Researcher: The starting design is a 92-residue minibinder against a DUF4177 domain-containing protein from Chloroflexus.

Target: MRWEYKVVFVEAWQRVSVEGQESYPEAGERNTGFARRFLNGLGADGWEVCGVQAVMPGRSYVILKRPLADGAEPDLSVARRPNPNAP

Starting design: SLSSSEIAERIEELLDEVEAVVYEIYKVLMAKHESGSLSESQYERYGQAYMQAQAKLNVLDEASDNNNEETLRELESLLEKADALLRSLRAQ

Predicted starting complex, target first:
Amino acid sequence: MRWEYKVVFVEAWQRVSVEGQESYPEAGERNTGFARRFLNGLGADGWEVCGVQAVMPGRSYVILKRPLADGAEPDLSVARRPNPNAP
Amino acid sequence: SLSSSEIAERIEELLDEVEAVVYEIYKVLMAKHESGSLSESQYERYGQAYMQAQAKLNVLDEASDNNNEETLRELESLLEKADALLRSLRAQ
Repeated sequence: MRWEYKVVFVEAWQRVSVEGQESYPEAGERNTGFARRFLNGLGADGWEVCGVQAVMPGRSYVILKRPLADGAEPDLSVARRPNPNAP
Repeated sequence: SLSSSEIAERIEELLDEVEAVVYEIYKVLMAKHESGSLSESQYERYGQAYMQAQAKLNVLDEASDNNNEETLRELESLLEKADALLRSLRAQ
């Protein structure tokens, strides 16, 4: 079994950010309703929460995993800082 | 005395009011932290108070489907505490 992971940055459940995409409550939606709707959306795509890292009051990372699809490769791309000493 | 529908309506209003105040506390807290207006110990204490208020709000939001007077009274108390917390924070 191979896993793929998703990391969601949560800010007061008034803003969430994942891979540069931001999500917000709808008009009139309280933060608990937004949290439920957002997480249920990920659950429908097979994601399971496997960890939460609280970094500051009201700011946390939610870490999710799901089985890697057959024939798929995990996204291993990482933004690299340019090396100023490279030839 | 309030009818069941009047209790439900007031609970929904209070949930919205408390959430707005608690979010304002968050925004002011972050702004003062970023500007250096709070000591680290103040930031820790206000941060814990904010988190406790948010946690209590979440519990009451989950309980709100019961439309009972106990939830109403707890929300009124939480609103008073959140308002006081916001005033205290702004005074820093």

How does it sit?

Modeller: All structures and mutation effects here are computed predictions, not measurements. Helices 1 and 2 face the target. Binder E12, D16 and D61 form salt bridges with target loop residue R30, while binder L15 lies against it. Binder E19, Y23 and Q54 cover the patch around target Q14 and N31. Further along, binder Y26 hydrogen-bonds to target E11 and R59, and binder Y43, Y50 and M51 gather around target P57.

Researcher: With that as the template, what does Y23->Q/G47->S do?

Modeller: It is predicted to impair binding. On helix 1, Q23 keeps tyrosine's contact with target Q14 but trades target A12 for a hydrogen bond to target N31, which binder Q54 loses. On helix 2, S47 meets target P57, which glycine only grazed. Neither mutation can be blamed alone.

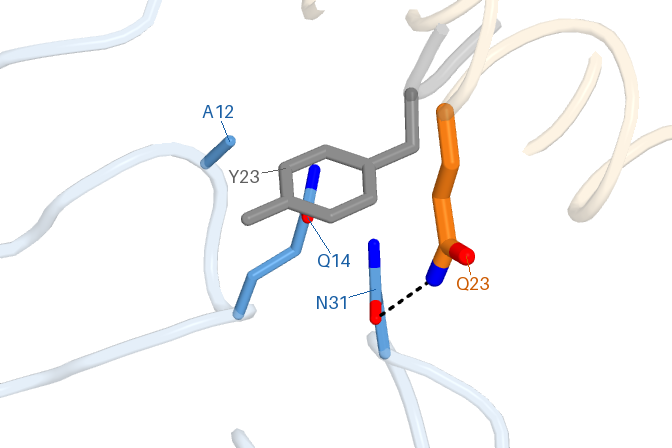
Y23->Q, with the old side chain gray, the new one orange and target A12, Q14 and N31 blue. These views use one predicted model apiece and draw its polar contacts as dashes; some don't hold up in repeat predictions, and the text doesn't count them.

Researcher: And E12->D/Y23->P?

Modeller: This is expected to hurt badly, and the variant cannot be placed reliably. Aspartate shortens a partner of target R30. Proline removes the ring lying against target A12 and Q14, and may distort helix 1.

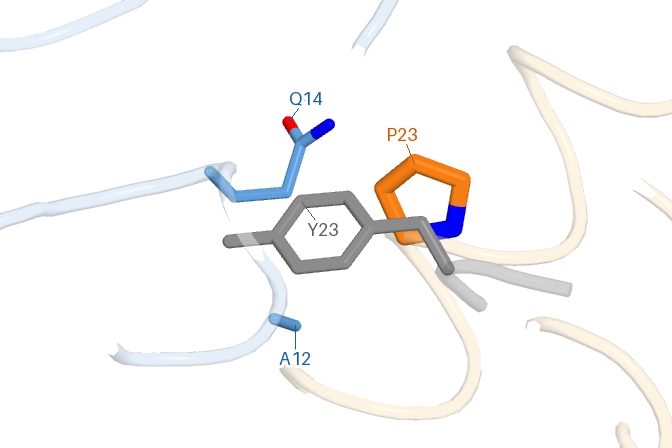
Y23->P beside target A12 and Q14.

Researcher: What about D61->Y, on helix 2?

Modeller: Binding is predicted to be severely impaired. D61 paired with target R30 and hydrogen-bonded to target T32. The new arrangement is uncertain, but a bulky, neutral ring probably cannot replace that compact acid.

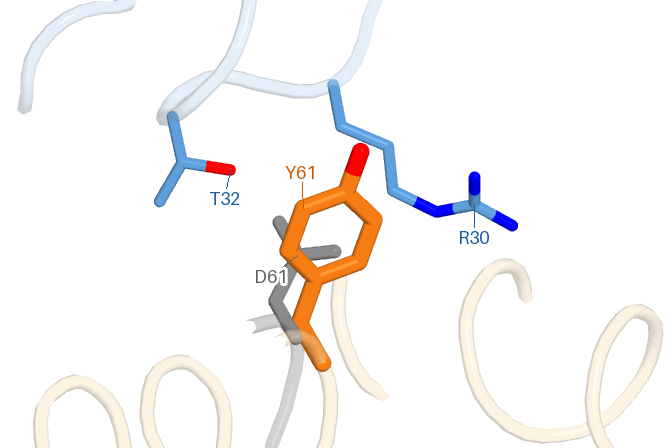
D61->Y beside target R30 and T32.

Researcher: And E12->R?

Modeller: It is expected to hurt. No dependable structure emerges, though replacing a salt bridge to target R30 with a like charge plausibly causes repulsion.

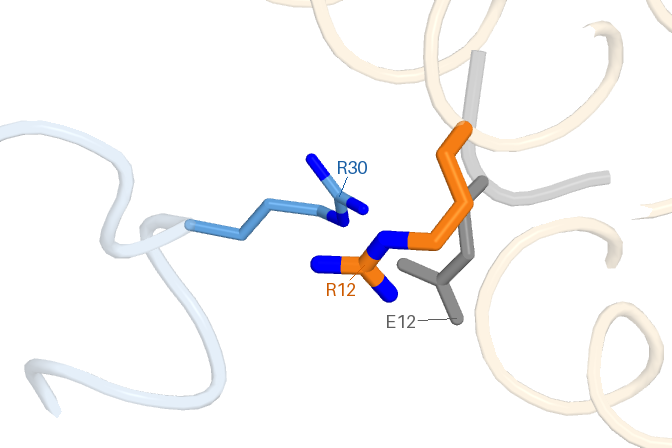
E12->R beside target R30.

Researcher: How does E12->D/L15->R fare?

Modeller: The pair is predicted to impair binding greatly. Besides shortening the acid, it puts a positive charge where helix 1's leucine rested against target R30. Repulsion is possible, but the new contacts are unresolved.

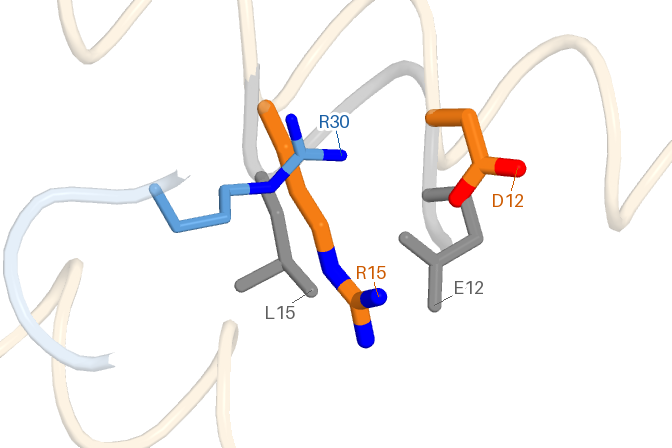
L15->R and E12->D beside target R30.

Researcher: What about Y26->D/Y43->F?

Modeller: That is expected to hurt greatly, leaving the binder's placement uncertain. Y26 hydrogen-bonded to target E11 and R59; aspartate has less reach and may repel that glutamate. F43 retains the ring that met target M56 and P57.

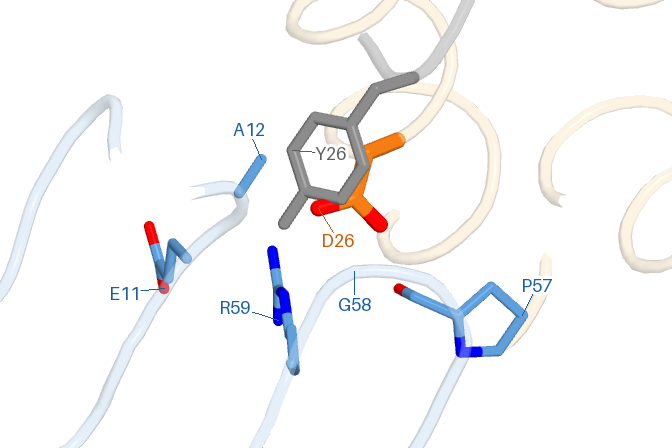
Y26->D among target E11, A12, P57, G58 and R59.

Researcher: And D16->Q/Y23->S?

Modeller: A large impairment is predicted. Helix 1 gives up both a charge facing target R30 and the ring covering target A12 and Q14. Either loss could matter, and there is no trustworthy structure to consult.

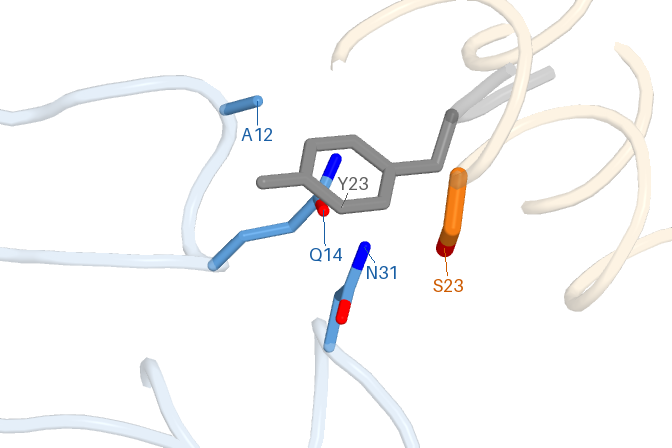
Y23->S near target A12, Q14 and N31.

Researcher: What does G47->M/M51->N do on helix 2?

Modeller: It is expected to hurt severely. G47 skimmed target P57 and M51 lay against it. The new geometry is unclear, but added bulk at 47 might crowd that proline, while asparagine offers it less hydrophobic surface.

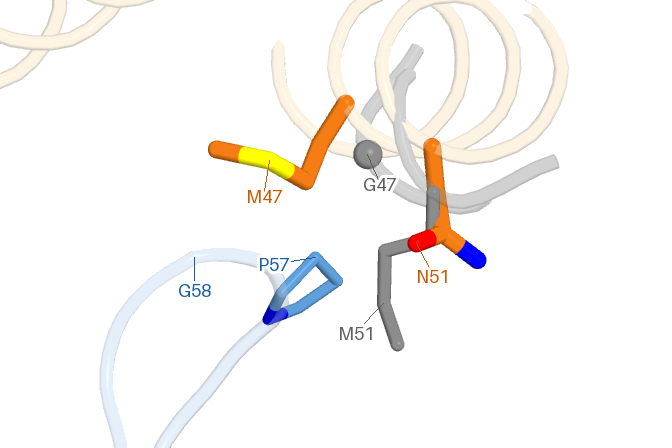
M51->N and G47->M near target P57 and G58.

Researcher: And E12->I?

Modeller: Isoleucine is predicted to impair binding. Its contacts are uncertain, but it cannot form glutamate's salt bridge with target R30. Together with the arginine result, this suggests that the negative charge matters.

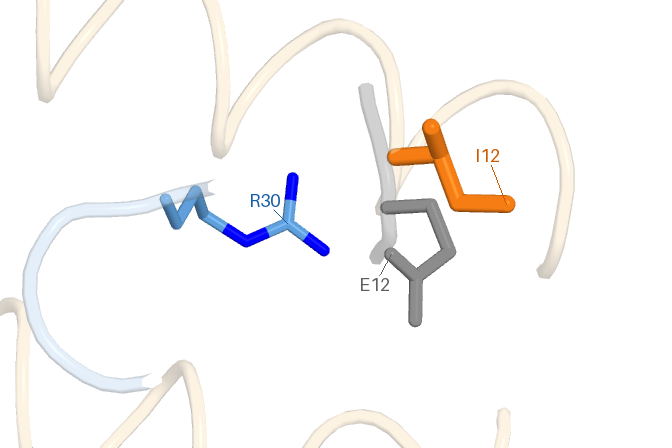
E12->I beside target R30.

Researcher: What about E12->D alone?

Modeller: It is predicted to improve binding, and becomes the template. D12 keeps the salt bridge to target R30, perhaps holding it with less flexibility. Binder Y26 gains packing against target R59, and binder E62 against target T32. The earlier pairs containing D12 therefore probably suffered from P23 and R15.

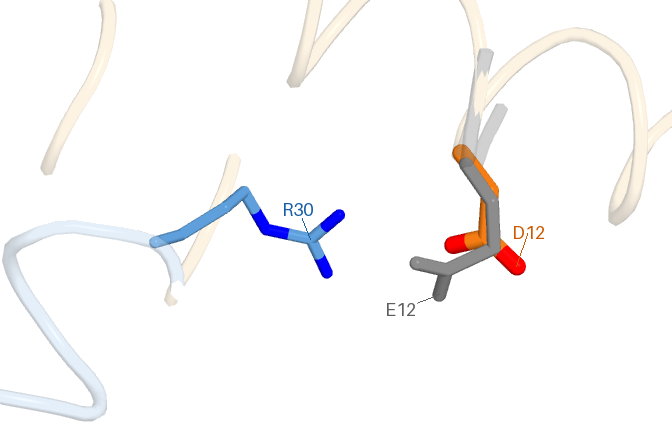
E12->D beside target R30.

Researcher: And D16->S/Q48->A?

Modeller: This variant is expected to hurt. The salt bridge from D16 to target R30 dwindles to a glancing contact. Position 48 has no lasting target contact either way, so the lost charge is the likelier cause, though it is not isolated.

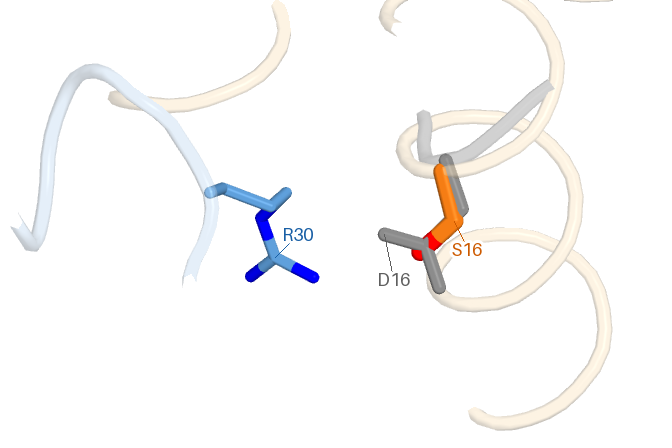
D16->S beside target R30.

Researcher: How about E19->N/S64->L?

Modeller: It is predicted to impair binding sharply. E19 hydrogen-bonded to target Q14 and the backbone of target N31, whereas binder loop residue S64 had no steady partner. Without a reliable new structure, the cause stays open.

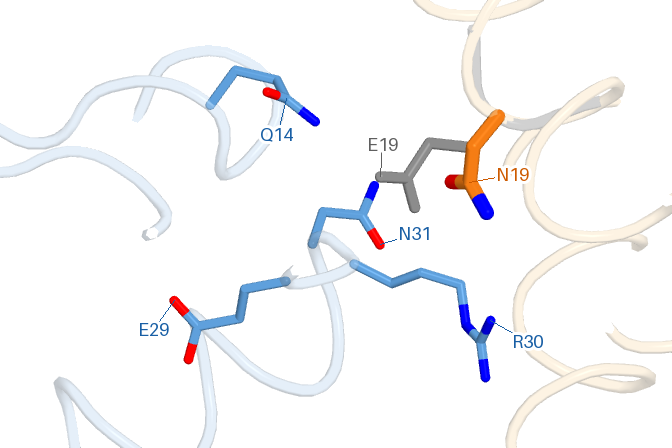
E19->N laid onto the template's pose, near target Q14, E29, R30 and N31.

Researcher: What does Y26->Q/Y43->F do?

Modeller: Together they are expected to help, and both enter the template. Q26 keeps the hydrogen bond to target E11, loses that to target R59 and gains one to the backbone of target P57. F43 stays against that proline, now joined by binder L29 and M30. Since F43 also accompanied D26, the longer, neutral glutamine appears to suit this site better than aspartate.

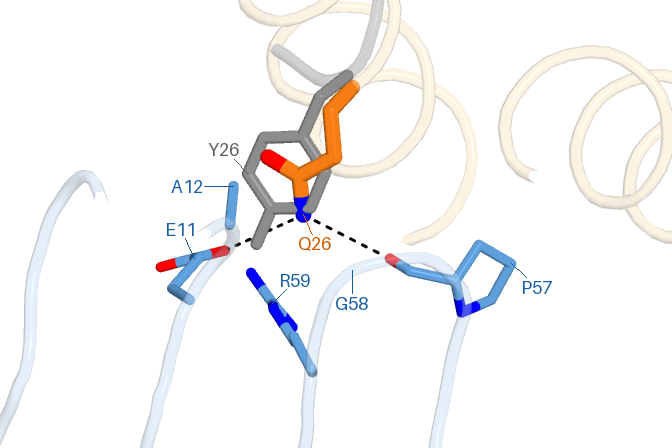
Y26->Q among target E11, A12, P57, G58 and R59.

Researcher: And E19->N/Y23->N?

Modeller: Binding is predicted to improve, so both are carried forward. N19 drops the hydrogen bond to target Q14 but still meets target R30 and the backbone of target N31. N23 stays against target Q14 and adds a hydrogen bond to target N31, while binder Q26 takes over contact with target A12. The short amides may work together; N19's earlier setback could reflect L64 or its different neighbours.

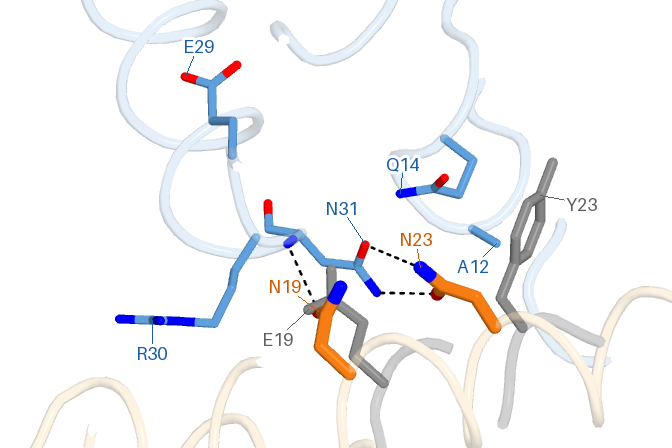
E19->N and Y23->N near target A12, Q14, E29, R30 and N31.

Researcher: What about D16->S/S64->L?

Modeller: That is expected to hurt badly, with no credible placement. An acid paired with target R30 disappears. Both variants containing L64 fare very poorly, which casts suspicion on leucine in this binder loop, though contacts do not explain why.

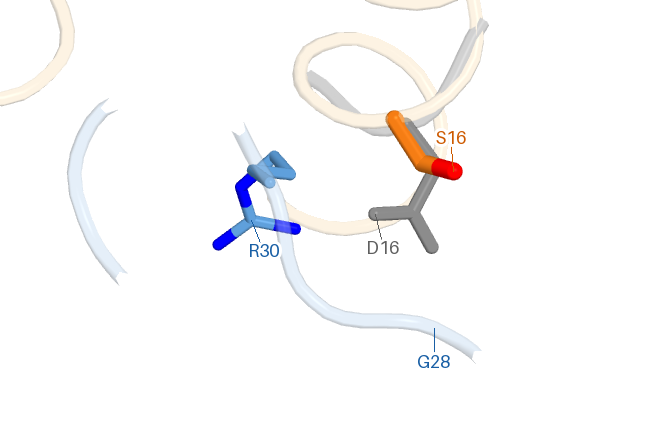
D16->S laid onto the template's pose, near target G28 and R30.

Researcher: And D16->S/M51->Q?

Modeller: Severe impairment is predicted. The new contacts are unknown, but the variant removes a charge beside target R30 and puts a polar amide where methionine met target P57. As with N51, lost hydrophobic packing may contribute.

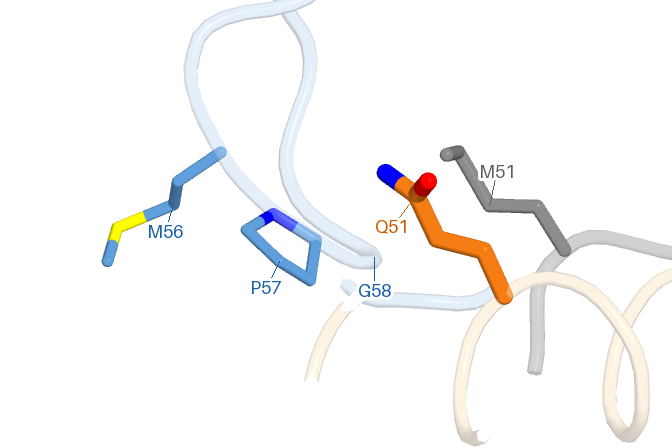
M51->Q near target M56, P57 and G58.

Researcher: How does D16->S/L75->A fare?

Modeller: Predicted binding is about unchanged, and the template stays. S16 replaces the salt bridge to target R30 with a hydrogen bond, while position 75, on helix 3, has no steady target contact before or after. New hydrogen bonds from binder D12, N19 and N23 may compensate, so the charge at 16 seems dispensable in this setting.

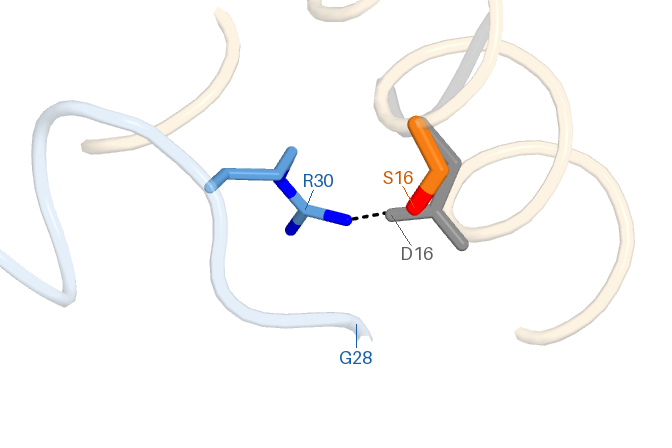
D16->S near target G28 and R30.

Researcher: And E62->L, on helix 2?

Modeller: It is expected to hurt greatly. E62 only brushed target T32, and the variant has no reliable placement, so the contacts do not explain a loss this large.

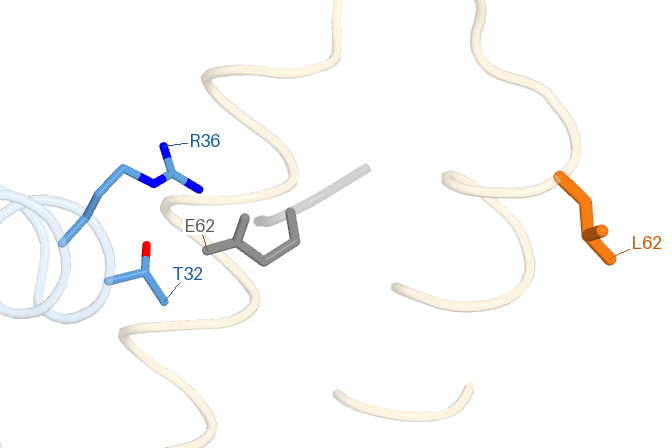
E62->L laid onto the template's pose, near target T32 and R36.

Researcher: Which design comes out best overall?

Modeller: The one carrying E12->D/E19->N/Y23->N/Y26->Q/Y43->F. It is predicted to bind far better than the start, with a confidently modelled interface.

Final design: SLSSSEIAERIDELLDEVNAVVNEIQKVLMAKHESGSLSESQFERYGQAYMQAQAKLNVLDEASDNNNEETLRELESLLEKADALLRSLRAQ

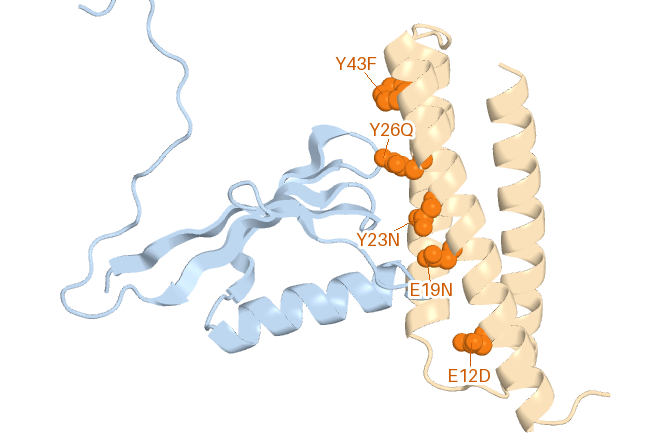
The whole final complex, with the target pale blue, the binder pale orange and side chains that differ from the start as orange spheres.

Researcher: What does this target want from a binder?

Modeller: The predictions favor acids around target R30, particularly aspartate at binder positions 12 and 61, with leucine at 15 alongside. Aspartate is the safer choice at 16, although serine is tolerated in one combination.

Along binder helix 1, they favor neutral amides: asparagines at 19 and 23 together, hydrogen-bonding to target N31, and glutamine at 26, linking target E11 to the backbone of target P57. Around that proline's ring they favor hydrophobic side chains, supplied by binder L29, M30, F43, Y50 and M51.

Single mutations argue against arginine or isoleucine at binder position 12, tyrosine at 61 and leucine at 62. Paired mutations warn, less certainly, against arginine at 15, proline, serine or glutamine at 23, aspartate at 26, bulk at 47, polar amides at 51 and leucine at 64.